User: Which part of human proteasome assembly chaperone 1 does this 65-residue minibinder cover, and what does the starting design look like? Here are the two chains.
Target: AATFFGEVVKAPCRAGTEDEEEEEEGRRETPEDREVRLQLARKREVRLLRRQTKTSLEVSLLEKYPCSKFIIAIGNNAVAFLSSFVMNSGVWEEVGCAKLWNEWCRTTDTTHLSSTEAFCVFYHLKSNPSVFLCQCSCYVAEDQQYQWLEKVFGSCPRKNMQITILTCRHVTDYKTSESTGSLPSPFLRALKTQNFKDSACCPLLEQPNIVHDLPAAVLSYCQVWKIPAILYLCYTDVMKLDLITVEAFKPILSTRSLKGLVKNIPQSTEILKKLMTTNEIQSNIYT
Starting binder: MRKFKLMNFNGEIREVDEETIKELFKGFSPYVILGEDDVVISFELRDSDDGDFSVDYFVLFDDEE

This is the structural model for those sequences.
Amino acid sequence: AATFFGEVVKAPCRAGTEDEEEEEEGRRETPEDREVRLQLARKREVRLLRRQTKTSLEVSLLEKYPCSKFIIAIGNNAVAFLSSFVMNSGVWEEVGCAKLWNEWCRTTDTTHLSSTEAFCVFYHLKSNPSVFLCQCSCYVAEDQQYQWLEKVFGSCPRKNMQITILTCRHVTDYKTSESTGSLPSPFLRALKTQNFKDSACCPLLEQPNIVHDLPAAVLSYCQVWKIPAILYLCYTDVMKLDLITVEAFKPILSTRSLKGLVKNIPQSTEILKKLMTTNEIQSNIYT
Amino acid sequence: MRKFKLMNFNGEIREVDEETIKELFKGFSPYVILGEDDVVISFELRDSDDGDFSVDYFVLFDDEE
């Protein structure tokens, strides 16, 4: 729990439940229940692993590795976009991964190792190791978001880097006064921190829309700690891997964030089509 | 030491330190809510098993460097 105004912050105090919550929690928990809770917490722990040894990294990713530009793809369509259009244009080297588990991890996929575990993989550009990518095709649950932020950014994030976040949301989440039938899907919207100077390549997200989940956690962290950041949201009616949805991110390639990282658009399109035909990506689609 | 303005659901504003903001990130899921001029960040308590209520806290930003 967090503190606010000198009190433990909790569910609304309209019923005066602050003391009751603490008392209730203590009475509900037997020794057996406590052991189950502790085992689940250990399983749900977000762990940052080194590339070479798969052992835990003792410091945050960005405290260990200097970073001037960090591009974060969340969800299968954003991940496919970076794989096809950005990662094929240079030599990218894996530096580590964040390992996690939550109840939305499905064992029906064919992950043959810890079948209940999911990874966010981190890369840097070999020709310029200060340029980082994150390929996050797993869902990061609400109680894991801060752990993810700590493992990646650390407690004292550097201010001299720029962050770009790409993700999708379902069109039914988009709030508008216009008829939904009048807006072609997919489409892009952007949000940026106050100190992000460049213009977006698409309209800014309109009131009363909100953003949550890992993209919001990253953007809000950046806003609080004055890291220039932009979030691109692709609203789509196809959350599974989809060629049209992936290609909706293309305008971002001409922005300062990505311009120097892309060399061959026609070849990237061909690579994407090959990726789509293999079509064996099992789901961390709950991201 | 850096200070932040934190508004509760009743509209009361307090200055808090960075450590309080970190504790909010630990205990709450951030939502980004659009203002006319600002990005307004709201923090929301995770639902309890019998929680019918949520509490929103807003971090207010008035520096524009």
């Amino acid at each position: 729990a967090a503190t606010f105004f000198g009190e433990v912050v909790k569910a609304p105090c309209r019923a005066g439940t602050e003391d009751e919550e603490e008392e209730e929690e203590g009475r509900r928990e037997t020794p057996e229940d406590r052991e189950v809770r502790l085992q689940l917490a250990r399983k749900r722990e977000v762990r940052l692993l080194r590339r070479q040894t798969k052992t835990s990294l003792e410091v945050s990713l960005l405290e260990k590795y200097p970073c001037s530009k960090f591009i974060i793809a969340i969800g299968n369509n954003a991940v496919a976009f970076l794989s096809s259009f950005v990662m094929n244009s240079g030599v990218w080297e894996e530096v580590g991964c964040a390992k996690l588990w939550n109840e939305w991890c499905r064992t029906t996929d064919t992950t043959h190792l810890s079948s209940t575990e999911a990874f966010c993989v981190f890369y840097h550009l070999k020709s310029n190791p200060s340029v980082f990518l994150c390929q996050c095709s797993c869902y990061v649950a609400e109680d894991q978001q801060y752990q993810w932020l700590e493992k990646v950014f650390g407690s004292c994030p550097r201010k001299n880097m720029q962050i770009t976040i790409l993700t999708c949301r379902h069109v039914t989440d988009y709030k508008t006064s216009e008829s939904t039938g009048s807006l072609p899907s997919p489409f892009l919207r952007a949000l940026k921190t106050q100190n992000f100077k460049d213009s977006a390549c698409c309209p800014l997200l309109e009131q009363p829309n909100i953003v949550h989940d890992l993209p919001a956690a990253v953007l809000s962290y950046c806003q609080v700690w004055k890291i220039p950041a932009i979030l691109y949201l692709c609203y789509t009616d196809v959350m599974k891997l989809d060629l049209i949805t992936v290609e909706a991110f293309k305008p971002i390639l001409s922005t300062r964030s990505l311009k120097g990282l892309v060399k061959n658009i026609p070849q990237s399109t061909e690579i994407l089509k090959k990726l789509m035909t293999t079509n064996e990506i099992q789901s961390n689609i709950y991201t | 030491m850096r200070k932040f303005k934190l508004m509760n659901f009743n509209g009361e504003i307090r200055e808090v330190d960075e450590e309080t903001i970190k504790e909010l990130f630990k205990g709450f899921s951030p939502y980004v809510i659009l203002g006319e001029d600002d990005v307004v960040i709201s923090f929301e308590l995770r639902d309890s098993d019998d929680g019918d209520f949520s509490v929103d806290y807003f971090v207010l930003f008035d520096d524009e460097e």

Reply: It covers a largely nonpolar surface with polar edges. Target residues A216, L219, S220, V224 and W225 lie on one helix, with Y146 and L149 on another. Around them run the strand residue L191, the loop from L205 to H212, and the N-terminal segment with F4, F5, E7 and V9. The binder's F25, on its helix, reaches into the two target helices, while its V32 pairs backbone to backbone with target V211. Everything here, structures and outcomes alike, is computed; no laboratory measurement was used.

User: Start with R2M + Y31L + R46N + S54Y. Positions 2, 46 and 54 are in loops, and 31 is in a strand. How does that candidate do?

Reply: It is level with the starting design by the score, so the start remains the incumbent. R2 hydrogen-bonds to the backbone of target V224 and lies against K226; M2 keeps only the K226 contact. L31 still meets target H212 but loses I210, and N46 gives up R46's hydrogen bond to the backbone of E142. Y54, like S54, has no lasting target contact. The binder also shifts, and its S29 gains a hydrogen bond to target Q145. These contacts don't show why the sum comes out even.

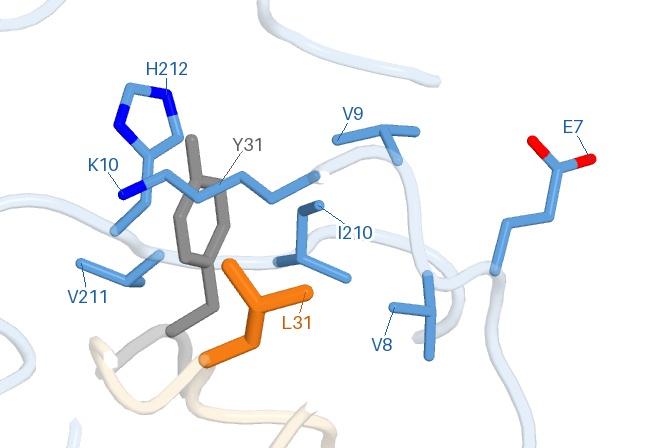
Y31L, with the old side chain gray, the new one orange, and target residues including I210 and H212 blue. Throughout, dashed lines are the polar contacts of just the one model drawn; only those that persist from model to model count as bonds in the text.

User: Next, R14E, in a strand near the target's N-terminal segment. What does reversing that charge do?

Reply: Predicted binding is essentially unchanged, and the incumbent stays. R14 rests on target F5, whereas E14 has no stable contact, and the binder's N8 loses F5 too as the pose moves. Perhaps the contact with F5 contributes little in this version of the interface.

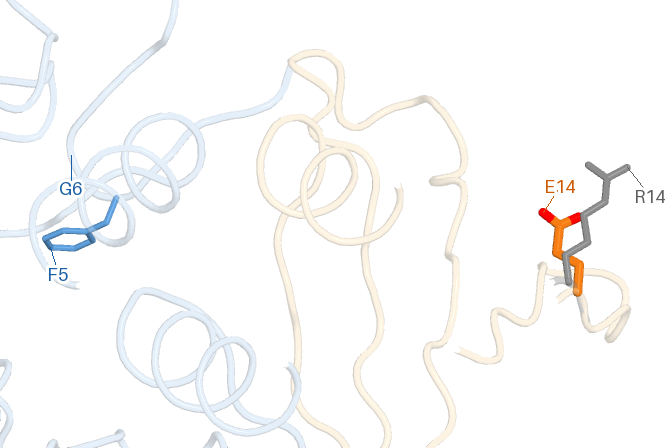
R14E beside target residues F5 and G6.

User: Now V39I, a strand substitution that adds one carbon. Does it matter?

Reply: Yes: the candidate is superior by the score and becomes the incumbent. V39 only grazes target K192, but I39 reaches L191, L219 and Q223. Nearby, the binder's I33 gains P208 and N209, while V32 loses L219 and N8 loses F5. The likely reason is size, since the longer side chain covers more of a nonpolar patch.

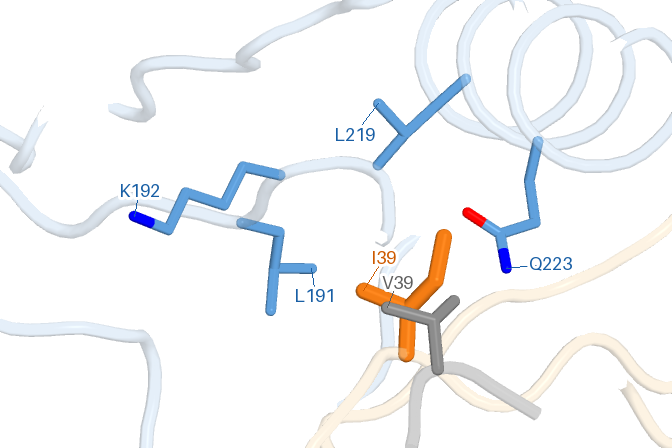
V39I with target residues L191, K192, L219 and Q223.

User: Back to position 2, this time alone: R2Q. What happens?

Reply: The two are level by the score, so the incumbent is kept. R2's hydrogen bond to the backbone of target V224 disappears, and Q2 makes only marginal contact with V224, W225 and K226. Arginine also holds a positive charge near the positive K226, so shedding that repulsion may offset the lost bond.

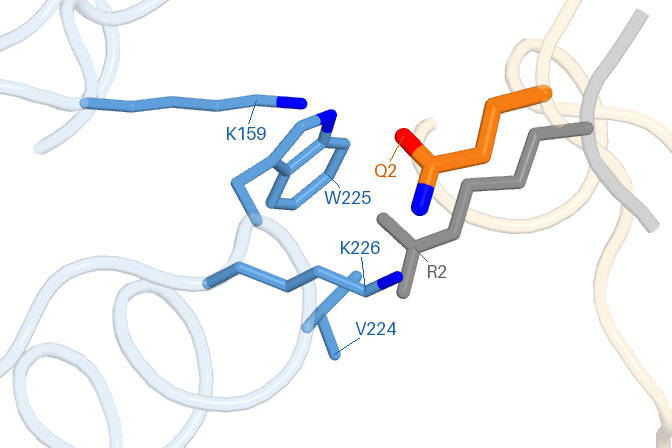
R2Q near target residues K159, V224, W225 and K226.

User: What about R2K + F28Q + P30V + E36D? Positions 28 and 30 are in a strand, 36 in a loop.

Reply: Predicted binding is far weaker, and the incumbent holds. K2 loses the hydrogen bond to V224 and the contact with K226, keeping a slight touch on W225. V30 still meets target A217 but not S220. Q28 and D36 make only fleeting contacts, with E142 and Q207. The visible losses look small for so large a drop, and the four substitutions can't be separated.

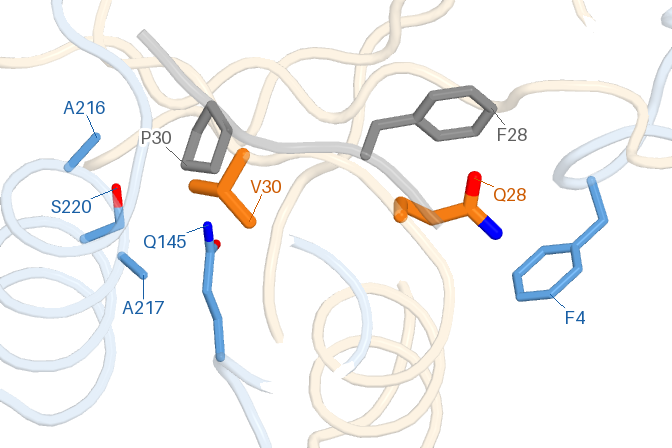
P30V and F28Q, with target residues including Q145, A217 and S220.

User: D49G, then, in a loop. Does it reach the target at all?

Reply: Neither version does, and the candidate is on a par with the incumbent, which stays. Some contacts rearrange elsewhere: the binder's D38 swaps a hydrogen bond to target Q194 for one to Q223, and V32 gains side-chain contact with V211. A position facing away from the target would be expected to matter little, which fits.

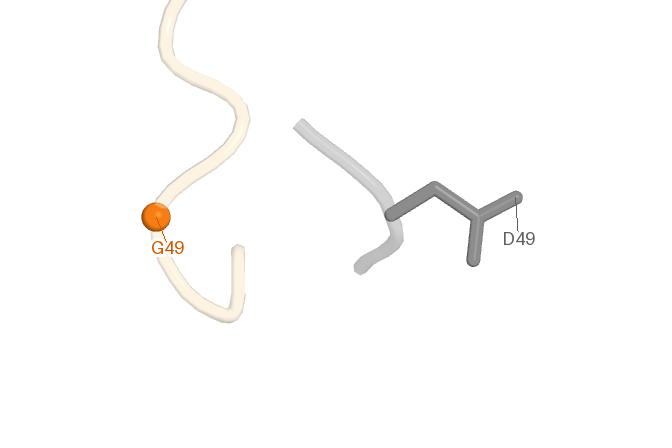
D49G, with the old binder laid onto the new pose and no target residue close enough to be drawn.

User: Try K22P + K26L + L34F + E64Q. Two are on the helix, 34 is in a strand and 64 in a loop.

Reply: This one is far inferior by the score, so nothing carries forward. P22 trades target W225 for Y146, L26 stays on Y146, and F34 keeps L191, L204 and the backbone hydrogen bond to Q207 while adding L205. Q64 moves from the edge of K226 to that of Q194. The helix suffers more: E18 loses its hydrogen bond to W225, and F25 loses both V224 and W225. Proline tends to disrupt helices, so K22P is a plausible culprit, though the group doesn't prove it.

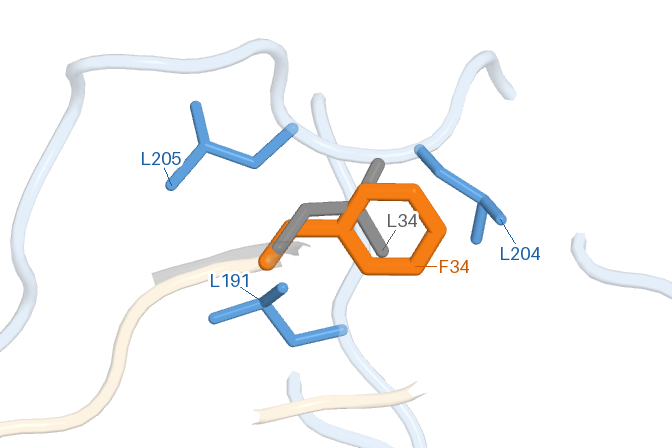
L34F with target residues L191, L204 and L205.

User: And F4L + F25E + L34Y + E36D? F4 meets target V224, and F25 sits among Y146, L149, S220, Y221, V224 and W225.

Reply: Predicted binding is far weaker, and the incumbent remains. The model finds no trustworthy placement for this candidate, so its new contacts can't be read. A negative charge in place of F25, amid mostly nonpolar and aromatic residues, is a reasonable suspect, but it was not tested alone.

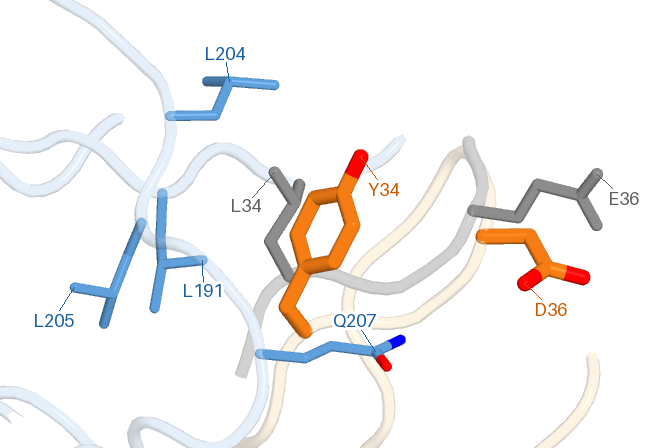
L34Y and E36D, drawn with target residues L191, L204, L205 and Q207.

User: Y31F + I41G + L45Y + D47S next. The first three are in strands, the last in a loop.

Reply: Again the candidate is far inferior by the score; the incumbent is unchanged. F31 keeps both of Y31's target contacts, I210 and H212. Y45 even gains V9, K10, A11 and P12, plus a hydrogen bond to the backbone of K10, and S47 just brushes P12. But G41 loses S220 and Q223, and contacts by P30 and I33 fall away. Glycine has no side chain to fill the space isoleucine leaves, which may outweigh the gains.

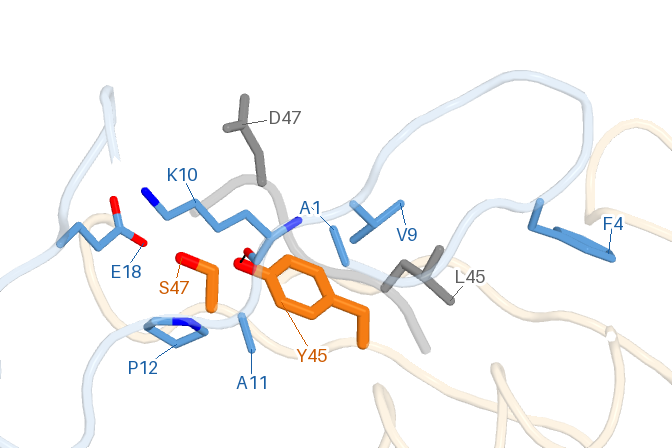
L45Y and D47S, with target residues including V9, K10, A11 and P12.

User: D38N, in the loop beside target Q194. Does the charge matter?

Reply: Apparently not: the score puts the two level, and the incumbent stays. N38 still touches Q194 but no longer hydrogen-bonds to it, while the binder's T20 gains a contact with target F5. Since Q194 is uncharged, a full negative charge opposite it may offer little advantage.

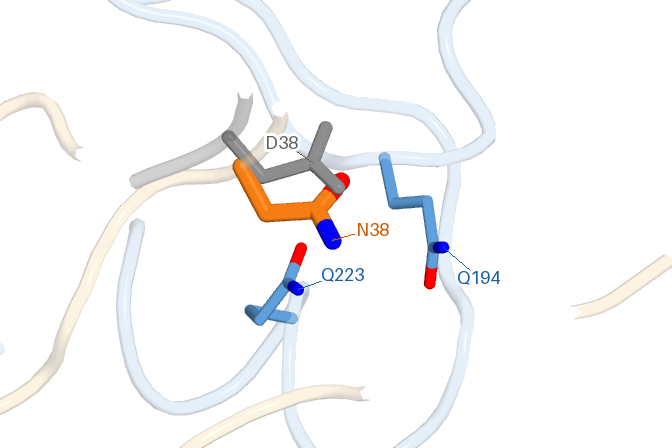
D38N with target residues Q194 and Q223.

User: Now L34P + D38T + V55I + E65D. Positions 34 and 55 are in strands, 38 and 65 in loops.

Reply: Predicted binding is stronger, and all four substitutions join V39I in the new incumbent. P34 gives up target L204 but touches L191, L205, E206 and Q207, and keeps the backbone hydrogen bond to Q207. T38 stays against Q194 and hydrogen-bonds to Q223 instead. I55 now reaches E7, and D65 lies at the edge of K226. Around F4 and F5, N8 and E12 gain contact with F5, and R14 hydrogen-bonds to the backbone of F4. P30 loses S220, and I33 loses P208 and N209. The fuller grip on the N-terminal segment may help, but credit can't be divided among the four.

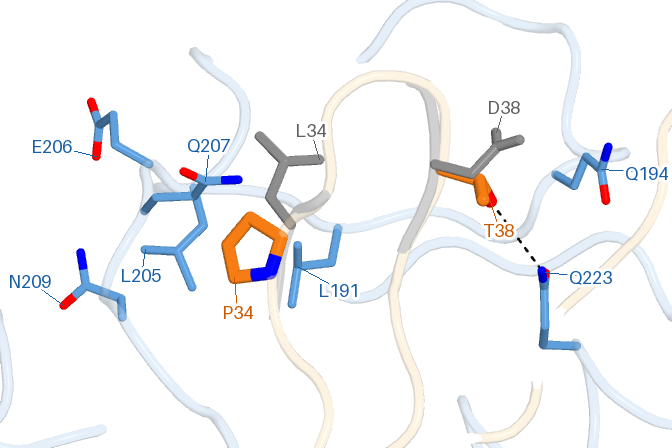
L34P and D38T, with target residues including L191, Q194, Q207 and Q223.

User: I21V, on the helix against target V224 and W225. What does a smaller side chain do there?

Reply: The candidate is inferior by the score, and the incumbent stays. V21 keeps V224 but loses W225. Contacts by E12 with F5, R14 with the backbone of F4, and F53 with V9 go as well. Valine is one carbon shorter, so it probably covers less of the tryptophan.

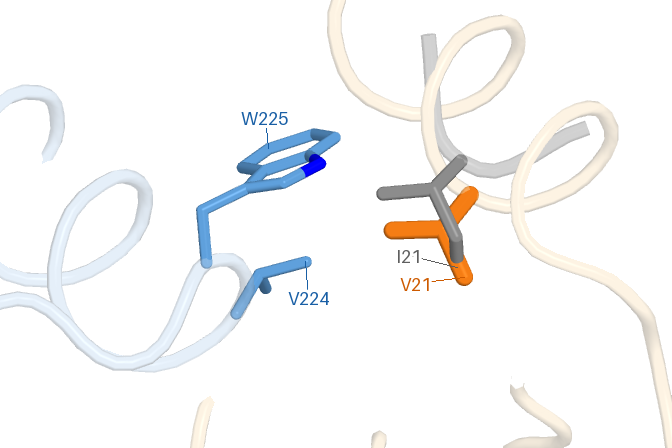
I21V with target residues V224 and W225.

User: How about R2Y + N8F + V32W + D62Y? Positions 8 and 32 are in strands, 2 and 62 in loops.

Reply: By the score it is far inferior, so the incumbent stands. W32 keeps the backbone pairing with target V211 and adds L191, S220 and Q223, but loses A216. Y2 touches Q223 and K226 without the hydrogen bond to V224, F8 loses F5, and Y62 rests on Q194 in place of D62's backbone hydrogen bond. The whole binder moves. Tryptophan is much bulkier than valine and may force that movement, though any of the four could contribute.

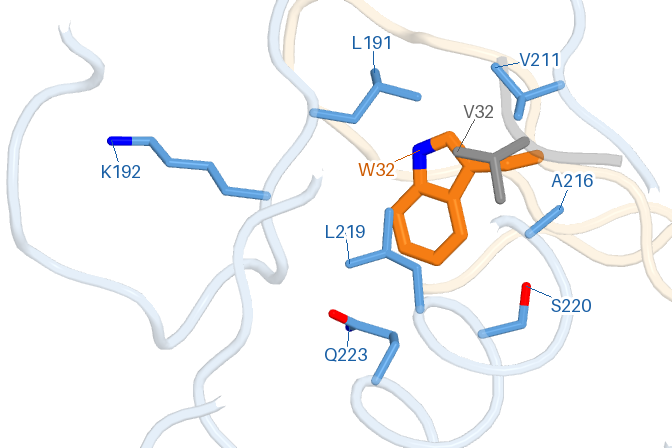
V32W with target residues including L191, V211, A216 and L219.

User: E18Q + I21L + F28Y + Y57R next. Y57, in a strand, touches target F4, F5 and E7 and hydrogen-bonds to E7 and the backbone of F4. What changes?

Reply: Predicted binding falls by a large margin, and the incumbent is retained. R57 loses every one of those contacts. Q18 still touches W225 but without E18's hydrogen bond, L21 keeps V224 and loses W225, and Y28 gains V8. Losing an aromatic ring beside two phenylalanines is a likely part of the cost, but the group leaves its share unknown.

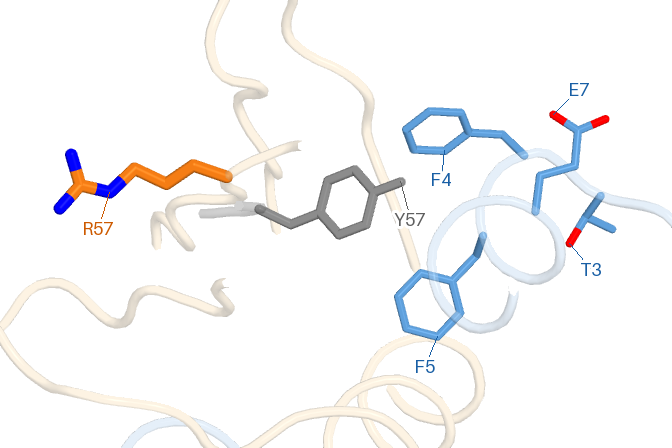
Y57R with target residues T3, F4, F5 and E7.

User: Then Y57H, by itself. Is histidine, also a ring, enough?

Reply: No; the candidate is inferior by the score, though less drastically, and the incumbent stays. H57 has no lasting contact with the target, and the binder's L6, N8 and E12 lose theirs with F4 or F5. Histidine is smaller and more polar than tyrosine, which may suit this aromatic corner less well.

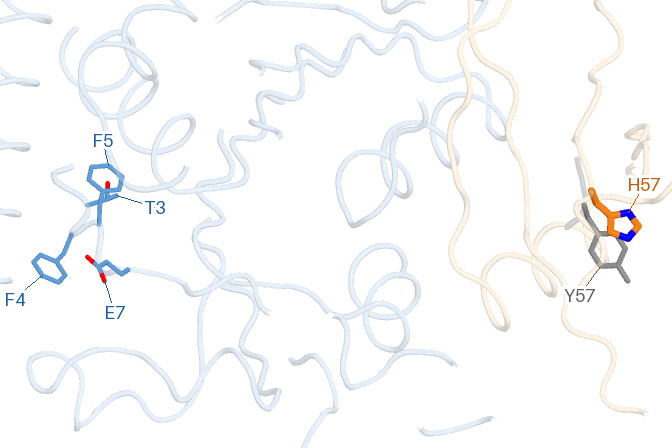
Y57H with target residues T3, F4, F5 and E7.

User: E18A + K26R + S29E + I41Y: two on the helix, two in strands. And this candidate?

Reply: Predicted binding is far weaker, so the incumbent remains. R26 does gain a hydrogen bond to target Y146 and a salt bridge with E150. Against that, A18 loses the hydrogen bond to W225, Y41 loses S220 and Q223, and E29 swaps S29's hydrogen bond to E142 for a position near both E142 and D213. Like charges there should repel, one possible cost among several.

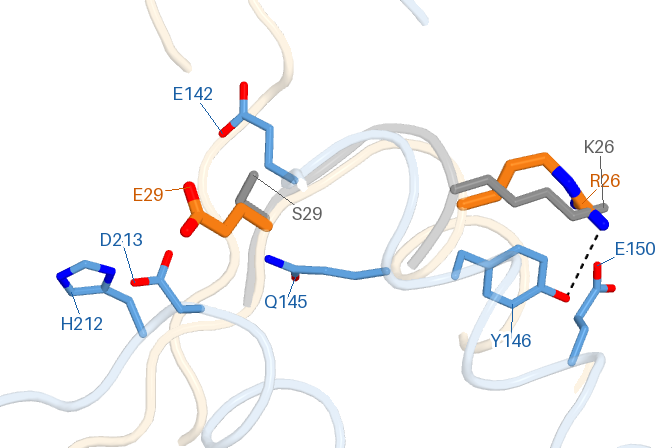
S29E and K26R, with target residues including E142, Y146, E150 and D213.

User: Last, R2K + F25R + F28H + I55R. What does this one do?

Reply: It is far inferior by the score, and the incumbent is not replaced. R25 keeps only target Y146 and Y221 of F25's six contacts. K2 retains the hydrogen bond to the backbone of V224 but now sits near K159, another positive charge. R55 loses E7, and H28 has no stable contact. A charged side chain probably suits F25's mostly nonpolar surroundings poorly, but the four changes came together.

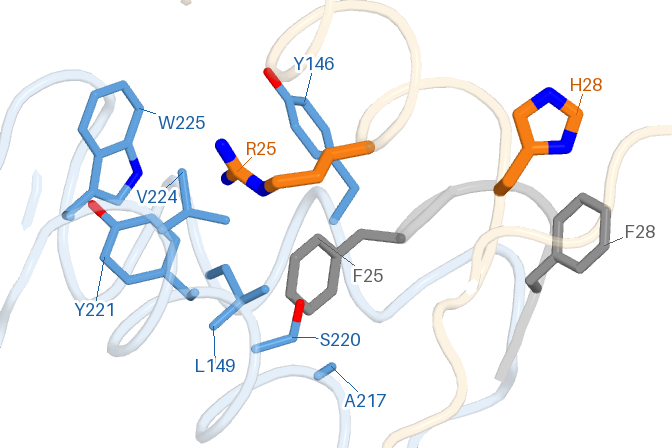
F25R and F28H, with target residues including Y146, L149, V224 and W225.

User: So which design finishes best, and what does this target want from a binder?

Reply: The best is the candidate that brought in L34P + D38T + V55I + E65D on top of V39I. It is superior to the starting design by the score.
Final binder: MRKFKLMNFNGEIREVDEETIKELFKGFSPYVIPGEDTIVISFELRDSDDGDFSIDYFVLFDDED

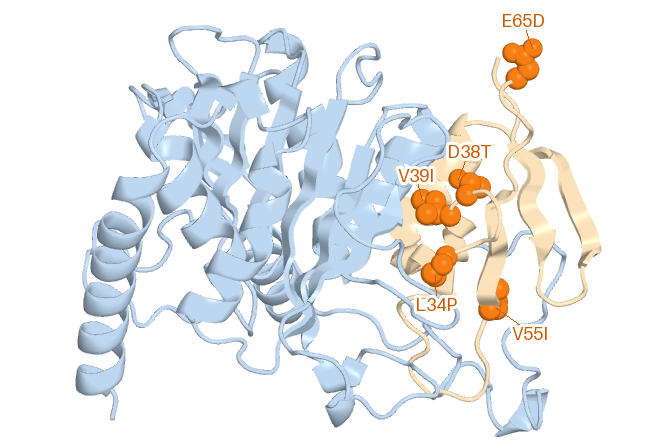
The whole final complex, target pale blue and binder pale orange, with side chains that differ from the start as orange spheres.

The clearest predictions come from single substitutions. They favor isoleucine at 39, against target L191 and L219; isoleucine over valine at 21, against V224 and W225; and tyrosine over histidine at 57, beside F4, F5 and E7.

Other lessons are less certain, because edits came together. F25 looks like a nonpolar, aromatic anchor between the target's helices, and both candidates that put a charge there fare far worse. I41 seems to need a mid-sized nonpolar side chain, since glycine and tyrosine each appear in much weaker candidates. E18, hydrogen-bonded to W225, looks worth keeping. Proline at 34 and threonine at 38 belong to the best design, but their own shares are unknown.

Some positions are forgiving: R2Q, D38N and D49G change little, as did R14E in the starting design. The predictions advise against charges in the nonpolar center, and more tentatively against proline within the helix, added acid near E142 and D213, and a bulky tryptophan at 32. New contacts alone are a poor guide, as several candidates gain some and still score far lower. Whether any of these designs really binds remains unknown.